The target is a bacterial TfoX/Sxy family protein, or possibly one domain of it: MPYNEALAEKVRRALAGTEGLTEKKMFGGVAFLVDGAMCVGVDKDDLIVRCAKEETDALLAQEGVREFDLYGGRPMKGWLLLGPEATGTAAGFTAWIDFARGQALRPQKSAGRRPKTP

The starting design is a 93-residue minibinder: MSLEELMDLIIDSLEAENIKKAKKYFKEFKEEFKDYDPEYGKVLIKAFEEAVKAVDDDDDDDDDDDDELFVFIMMMRYMFRLLKKILKKKKKQ

Predicted complex (target, then binder):
Amino acid sequence: MPYNEALAEKVRRALAGTEGLTEKKMFGGVAFLVDGAMCVGVDKDDLIVRCAKEETDALLAQEGVREFDLYGGRPMKGWLLLGPEATGTAAGFTAWIDFARGQALRPQKSAGRRPKTP
Amino acid sequence: MSLEELMDLIIDSLEAENIKKAKKYFKEFKEEFKDYDPEYGKVLIKAFEEAVKAVDDDDDDDDDDDDELFVFIMMMRYMFRLLKKILKKKKKQ
Repeated sequence: MPYNEALAEKVRRALAGTEGLTEKKMFGGVAFLVDGAMCVGVDKDDLIVRCAKEETDALLAQEGVREFDLYGGRPMKGWLLLGPEATGTAAGFTAWIDFARGQALRPQKSAGRRPKTP
Repeated sequence: MSLEELMDLIIDSLEAENIKKAKKYFKEFKEEFKDYDPEYGKVLIKAFEEAVKAVDDDDDDDDDDDDELFVFIMMMRYMFRLLKKILKKKKKQ
């Protein structure tokens, strides 16, 4: 299976009611966005979230938080992978979803955010 | 420029949040790969074009910069995994 459908459904339920929420299905993954800003990605059994670049190292010290990379072991600052050890408890999962929602609503420090216009 | 060098430049560009430069190097990567693998290149180019279309399908929607960056990053992760599979498949039978 390209991504954990039960995990994606948990994310969808946790974000339900968030204004401006959209989903984009991709090959092997799904992205949840708030007003066009990145909120949570789902890839296999992992969640992908953004953080402030300067917070990356501190957050990586938490259980189940791993480096996000595209190729060759080159991690990208400001991006995290959250494995089952981080999201497998209700408290951990809820905390990370709340964190991700907060990142998507923050002004332009770690990610561009603009309201959609017709 | 080699495929590996172009991949590194794409990653550098995305880390700097420079989507324009990342898209430019990706187009060069696509052209280089067409010449590299004529038989599997058709399938990979089609997948690239669909992924690029998802990123470029905002001609009237330039206020979704973060959306474009995130989608492009996910697309590149998929493309690099696919490239590894294609190169492994092309090795000897």

The site spreads across the target's strands and loops. It has a hydrophobic floor that includes Met26, Ala31, Met38, Ile48 and Trp79, bordered by Phe27, Phe68, Leu70 and Tyr71. Around these lie charged residues such as Lys24, Asp43, Arg50 and Arg74. The starting binder meets this surface mainly with its first and fourth helices.

All the complexes here are computer models, so structures and binding outcomes alike are predictions rather than measurements. Each candidate makes replacements in the template, the best binder so far.

## Candidate 1: D63K

The binder's Asp63 sits in a loop and has no lasting contact with the target. What does reversing its charge with D63K do?

Prediction: The modelled interaction is essentially unchanged. Lys63 finds no steady partner either, which probably explains why the charge matters so little. The template stays.

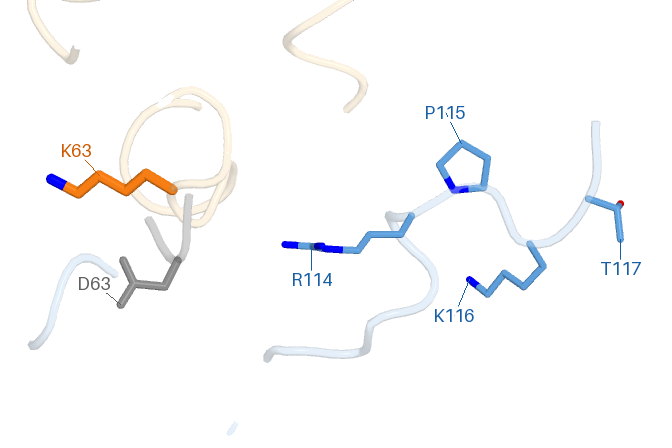
D63K is shown with the target's Arg114, Pro115, Lys116 and Thr117, with the old side chain gray, the new one orange and target residues blue. Only one of the repeated predictions is pictured each time, with dashes for its possible hydrogen bonds; only those that persist from model to model count as bonds in the text.

## Candidate 2: M76W

In the binder's fourth helix, Met76 only grazes the target's Leu70. How does the bulkier side chain of M76W fare?

Prediction: There is no clear predicted gain or loss, and the template is kept. Trp76 does rest against Leu70, but the binder's first helix gives up contacts with the target's Tyr71 and Arg74. These changes may cancel.

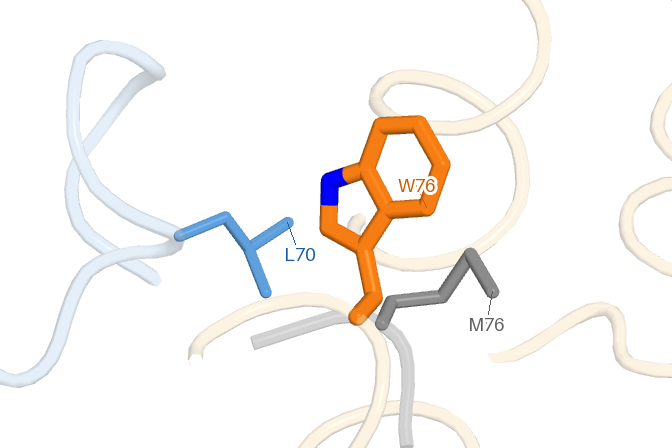
M76W is shown beside the target's Leu70.

## Candidate 3: F26I/D63E/I73L

The binder's Phe26, in the second helix, and Asp63 make no regular target contact. Its Ile73, in the fourth helix, lies against the target's Phe68, Met76 and Trp79. What follows from F26I/D63E/I73L?

Prediction: The modelled interaction gets weaker, and the candidate is dropped. The binder cannot be placed reliably on the target, so there are no contacts to explain the loss or single out a replacement.

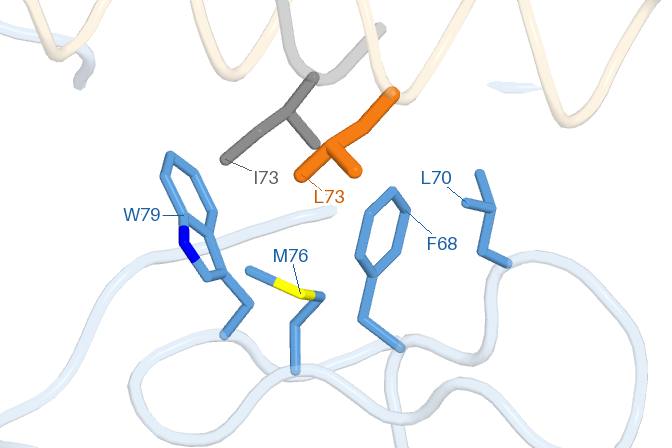
I73L is shown with the target's Phe68, Leu70, Met76 and Trp79.

## Candidate 4: D67L/I73M/M76T

Asp67, in the binder's fourth helix, forms a salt bridge with the target's Lys24 and a backbone hydrogen bond with Gly36. Along that helix, Ile73 touches the target's Phe68, Met76 and Trp79, and the binder's Met76 brushes Leu70. Where does D67L/I73M/M76T lead?

Prediction: The result is a predicted gain, and this becomes the template. The binder shifts, and Leu67 trades the polar links for packing against the target's Lys24, Leu33 and Met38. Met73 keeps the old partners and adds Leu70, which Thr76 and the binder's Leu14 now meet too. Broader hydrophobic coverage is a plausible reason, though no replacement can take the credit alone.

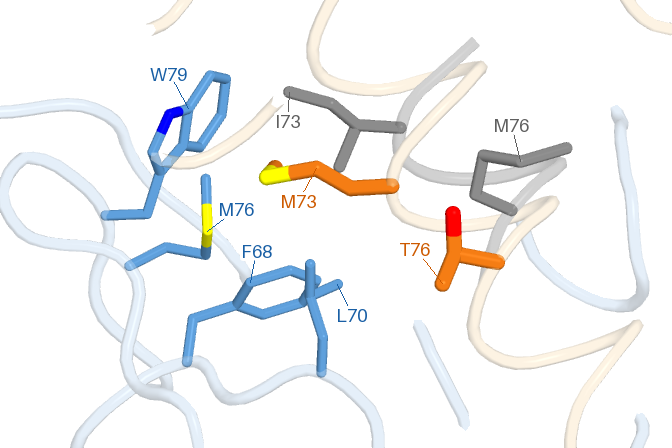
I73M and M76T are shown with the target's Phe68, Leu70, Met76 and Trp79.

## Candidate 5: F70N

From the fourth helix, the binder's Phe70 reaches the target's Met26, Ala31, Met38, Gly41, Ile48 and Trp79. What happens when F70N puts an amide there?

Prediction: We see a predicted loss, so Phe70 remains. Asn70 touches Met38, Arg50 and Trp79 but leaves the rest of the pocket. A small polar group is probably a poor filling for this hydrophobic space.

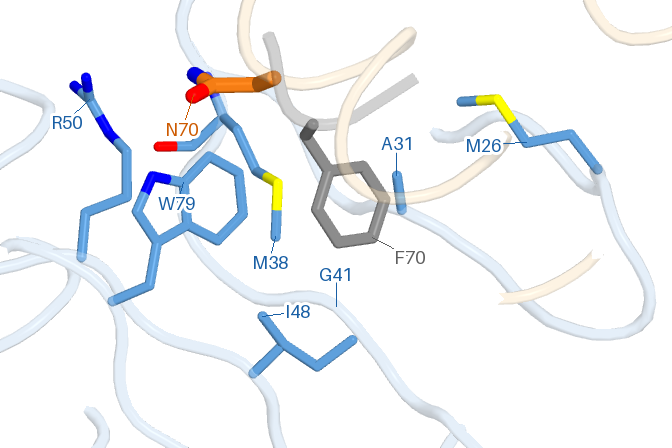
F70N is shown with the target's Met26, Ala31, Met38, Gly41, Ile48, Arg50 and Trp79.

## Candidate 6: E15Q/A51Q/R77M

The binder's Glu15, in the first helix, pairs with the target's Arg74, and Ala51, in the third, touches Phe27. Its Arg77, in the fourth, forms a salt bridge with the target's Asp43, leans on Phe68 and Leu70, and hydrogen-bonds to the Asp69 backbone. What is the net effect of E15Q/A51Q/R77M?

Prediction: The modelled interaction holds level, and so the template stands. In a shifted pose, Gln15 and Gln51 hydrogen-bond to the backbones of the target's Pro75 and Phe27 respectively, while Met77 retains only Phe68. Gains and losses could be masking one another.

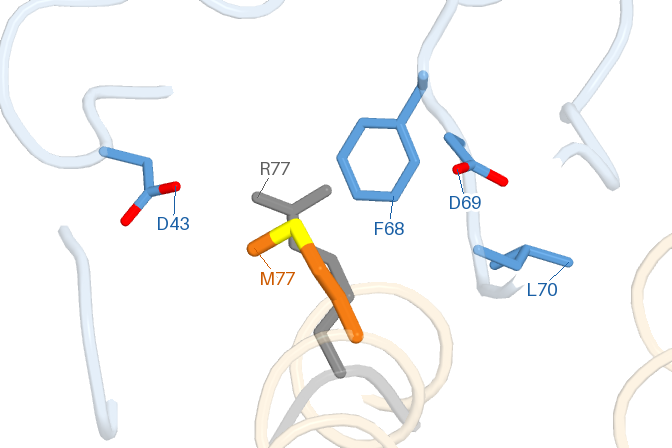
R77M is shown with the target's Asp43, Phe68, Asp69 and Leu70.

## Candidate 7: M74W

Met74, in the binder's fourth helix, contacts the target's Phe27, Asp43 and Phe68. What does M74W bring?

Prediction: Predicted binding is much the same, and Met74 is retained. Trp74 spreads onto the target's Met26, Gly29, Val30, Val42 and Ile48 but leaves Phe68. Elsewhere, the binder's Leu14 parts from Leu70 and its Glu17 from Arg50, perhaps offsetting the added packing.

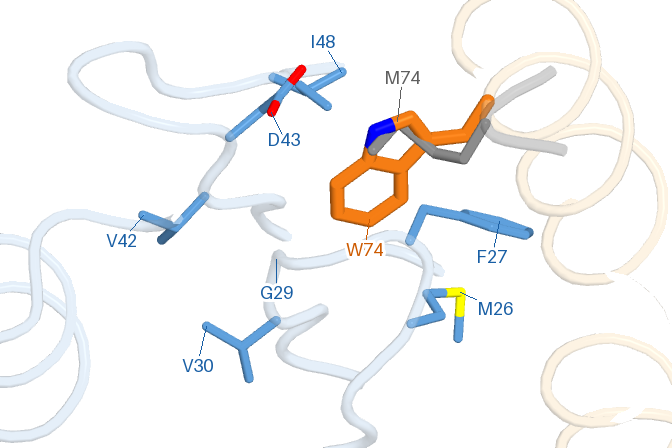
M74W is shown with the target's Met26, Phe27, Gly29, Val30, Val42, Asp43 and Ile48.

## Candidate 8: E15Q/V71I/M73W

The binder's Glu15 pairs with the target's Arg74, while Val71, in the fourth helix, skims Met26 and Phe27. Its Met73 nestles among the target's Phe68, Leu70, Met76 and Trp79. How does E15Q/V71I/M73W compare?

Prediction: This candidate is set aside with a weaker modelled interaction. Gln15 bonds to the target's Pro75 backbone and Ile71 settles on Met26, but Trp73 exchanges Trp79 for Asp69. The rigid ring may fit less well than methionine, although its effect is not isolated.

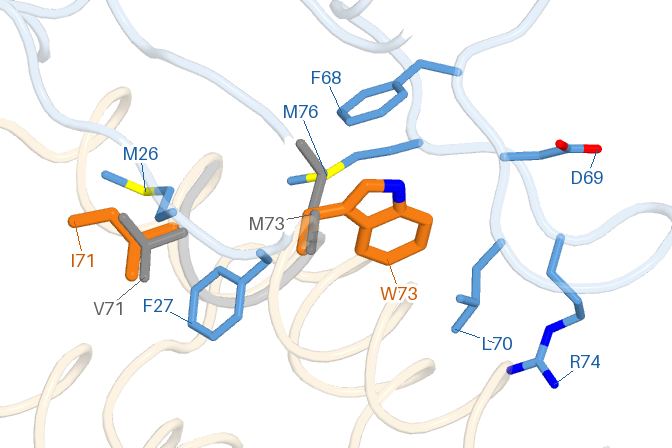
M73W and V71I are shown with the target's Met26, Phe27, Phe68, Asp69, Leu70, Arg74 and Met76.

## Candidate 9: E15K/D66E/F80P

Again the binder's Glu15 starts out paired with the target's Arg74. In the fourth helix, Asp66 forms a salt bridge with the target's Arg50 and touches Met38 and Trp79, while Phe80 rests on Tyr71. What comes of E15K/D66E/F80P?

Prediction: The predicted loss is large, and nothing is carried forward. Lys15 bonds to the target's Pro75 backbone in place of the salt bridge, Glu66 keeps Arg50 but loses Trp79, and Pro80 hardly reaches Tyr71. Proline may distort the helix and lysine may repel Arg74, but their shares cannot be separated.

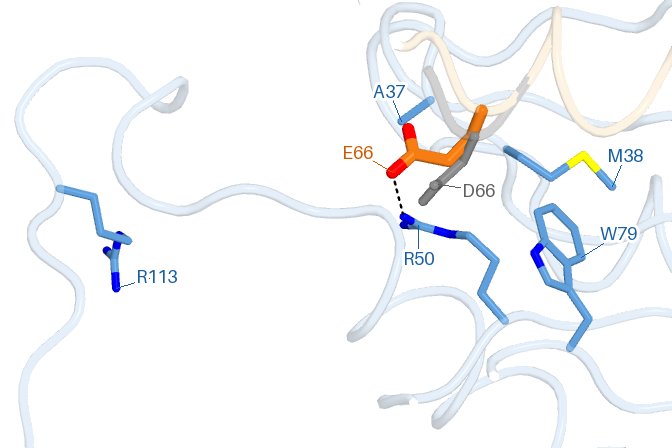
D66E is shown with the target's Ala37, Met38, Arg50, Trp79 and Arg113.

## Candidate 10: L69M

Leu69, in the binder's fourth helix, lies against the target's Trp79. Does L69M make a difference?

Prediction: The modelled interaction scarcely moves, leaving the template as it is. Met69 touches the target's Met76 and Trp79 only lightly, suggesting that close packing here is not essential.

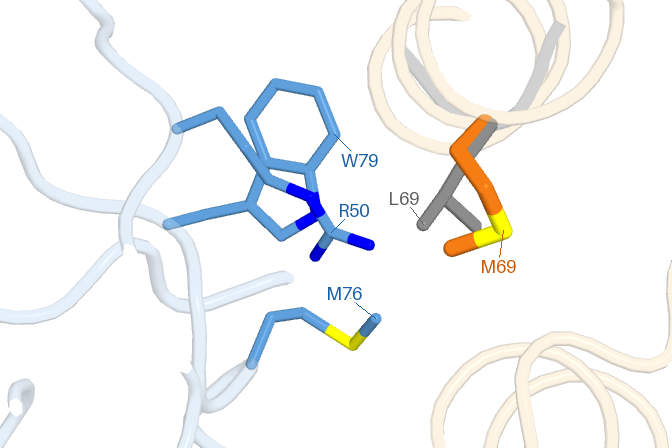
L69M is shown with the target's Arg50, Met76 and Trp79.

## Candidate 11: E50W

Glu50, in the binder's third helix, makes glancing contact with the target's Lys25, Met26 and Phe27. What does an aromatic ring do here in E50W?

Prediction: The modelled interaction weakens, and Glu50 stays. Trp50 packs against Lys25 and Met26, while the binder's Leu67 loses Met38. The contacts offer no clear explanation, though an acid may suit the neighbourhood of Lys25 better.

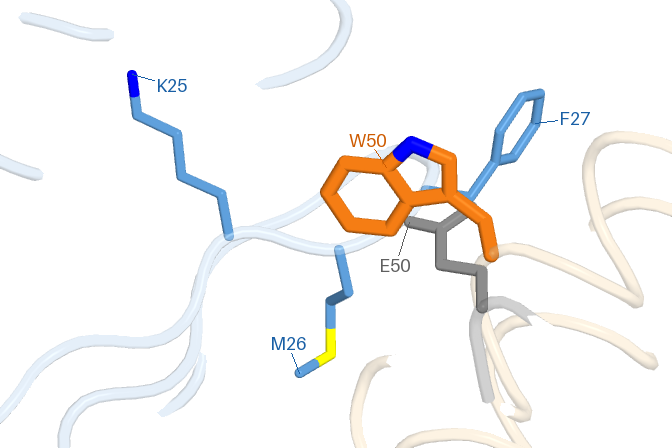
E50W is shown with the target's Lys25, Met26 and Phe27.

## Candidate 12: F70W

The binder's Phe70 occupies the pocket lined by the target's Met26, Ala31, Met38, Gly41, Ile48 and Trp79. How does the pocket respond to F70W?

Prediction: A predicted loss keeps phenylalanine in the template. Trp70 reaches Val30 but, like asparagine, misses Gly41 and Ile48. The pocket appears to select for shape as well as hydrophobicity.

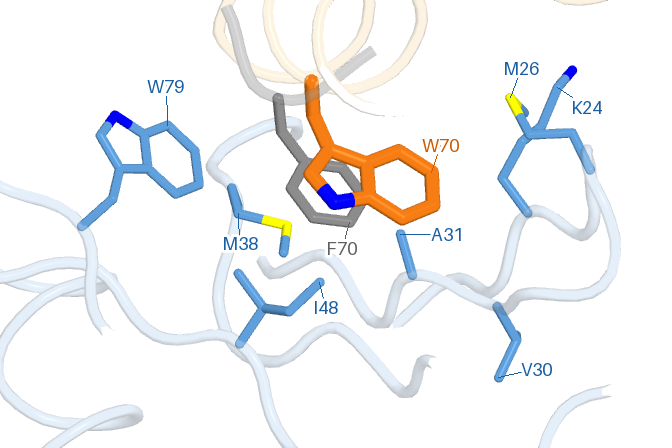
F70W is shown with the target's Lys24, Met26, Val30, Ala31, Met38, Ile48 and Trp79.

## Candidate 13: E17D

Glu17, in the loop after the binder's first helix, forms salt bridges with the target's Arg50 and Lys53. What happens when E17D keeps the charge and shortens the side chain?

Prediction: Binding is predicted to weaken, so the replacement is discarded. Asp17 still pairs with Lys53, but no longer packs against it or reaches Arg50. Shorter reach is a likely factor, although M74W lost the Arg50 bridge without a net predicted cost.

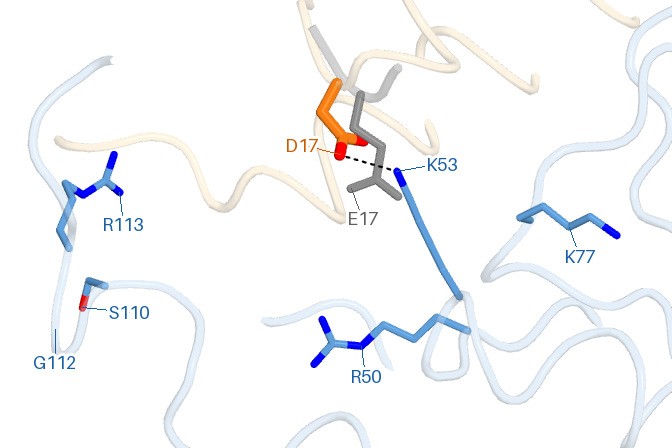
E17D is shown with the target's Arg50, Lys53, Lys77, Ser110, Gly112 and Arg113.

## Candidate 14: R77Q

The binder's Arg77 pairs with the target's Asp43, contacts Phe68 and Leu70, and hydrogen-bonds to the Asp69 backbone. What is the effect of a neutral amide, R77Q?

Prediction: The modelled interaction gets stronger, and Gln77 enters the template. The salt bridge goes, but the packing and backbone hydrogen bond survive, whereas methionine kept only Phe68. No new contact explains the gain. Perhaps glutamine does the same work without the cost of partly burying a charge.

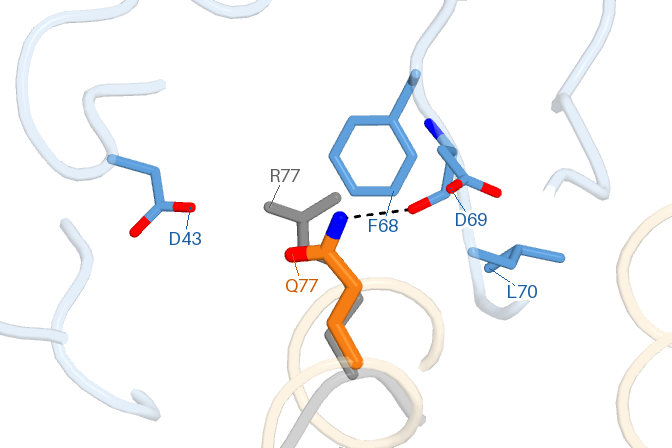
R77Q is shown with the target's Asp43, Phe68, Asp69 and Leu70.

## Candidate 15: A51R

Ala51, in the binder's third helix, sits against the target's Phe27. How does A51R turn out?

Prediction: The modelled interaction becomes far weaker, and Ala51 is kept. Arg51 still touches Phe27, but the binder's Glu50 loses that contact and its Ala54 loses a backbone hydrogen bond to the target's Lys24. Glutamine was tolerated here alongside other replacements, so the trouble may be arginine's extra length or its charge near the target's Lys24 and Lys25.

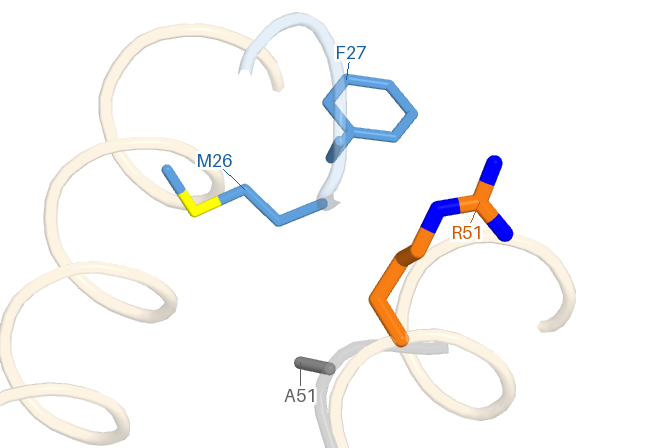
A51R is shown with the target's Met26 and Phe27, with the old binder laid onto the new pose.

## Candidate 16: E15Q

The binder's Glu15 lies against the target's Arg74 and forms a salt bridge with it. What does E15Q do on its own?

Prediction: It gives a predicted gain and is adopted. Gln15 hydrogen-bonds to both Arg74 and the target's Pro75 backbone, and the binder's Glu50 gains a hydrogen bond to the Phe27 backbone. An amide can both donate and accept hydrogen bonds, which probably suits this spot, while the binder's Asp8 and Asp12 still pair with Arg74. In candidates 6 and 8, accompanying replacements may have hidden the benefit.

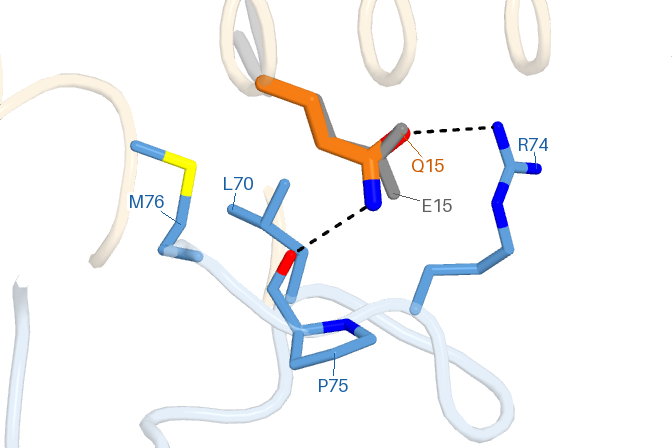
E15Q is shown with the target's Leu70, Arg74, Pro75 and Met76.

## What this target wants

The best design overall carries E15Q/D67L/I73M/M76T/R77Q, with a confidently modelled interface and a large predicted gain over the start: MSLEELMDLIIDSLQAENIKKAKKYFKEFKEEFKDYDPEYGKVLIKAFEEAVKAVDDDDDDDDDDDLELFVFMMMTQYMFRLLKKILKKKKKQ

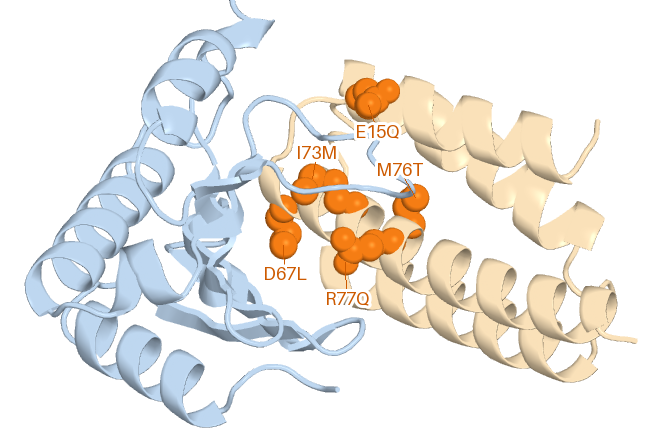
The whole final complex has the target in pale blue and the binder in pale orange, with side chains that differ from the start as orange spheres.

The predictions favor a hydrophobic face on the binder's fourth helix. Phe70 fills the central pocket, supported by Leu67, Met73 and Thr76, whose benefit is seen only as a group. The binder's Met74 meets the target's Phe27 and Phe68, and its Phe80 covers Tyr71.

Around that core, the models favor glutamine at binder positions 15 and 77, where it hydrogen-bonds to the target's backbone. Acids remain opposite the target's basic residues: Asp8 and Asp12 face Arg74, Asp66 faces Arg50, and Glu17, preferred to aspartate, spans Arg50 and Lys53. The binder's Glu50 and Ala51 sit against the target's Phe27.

The predictions argue against arginine at binder position 51, tryptophan at 50, and either asparagine or tryptophan at 70. Proline within the fourth helix is also suspect, though never tested alone. Added bulk at 74 or 76 brings no predicted advantage, so a side chain is best judged by its effect on the whole interface.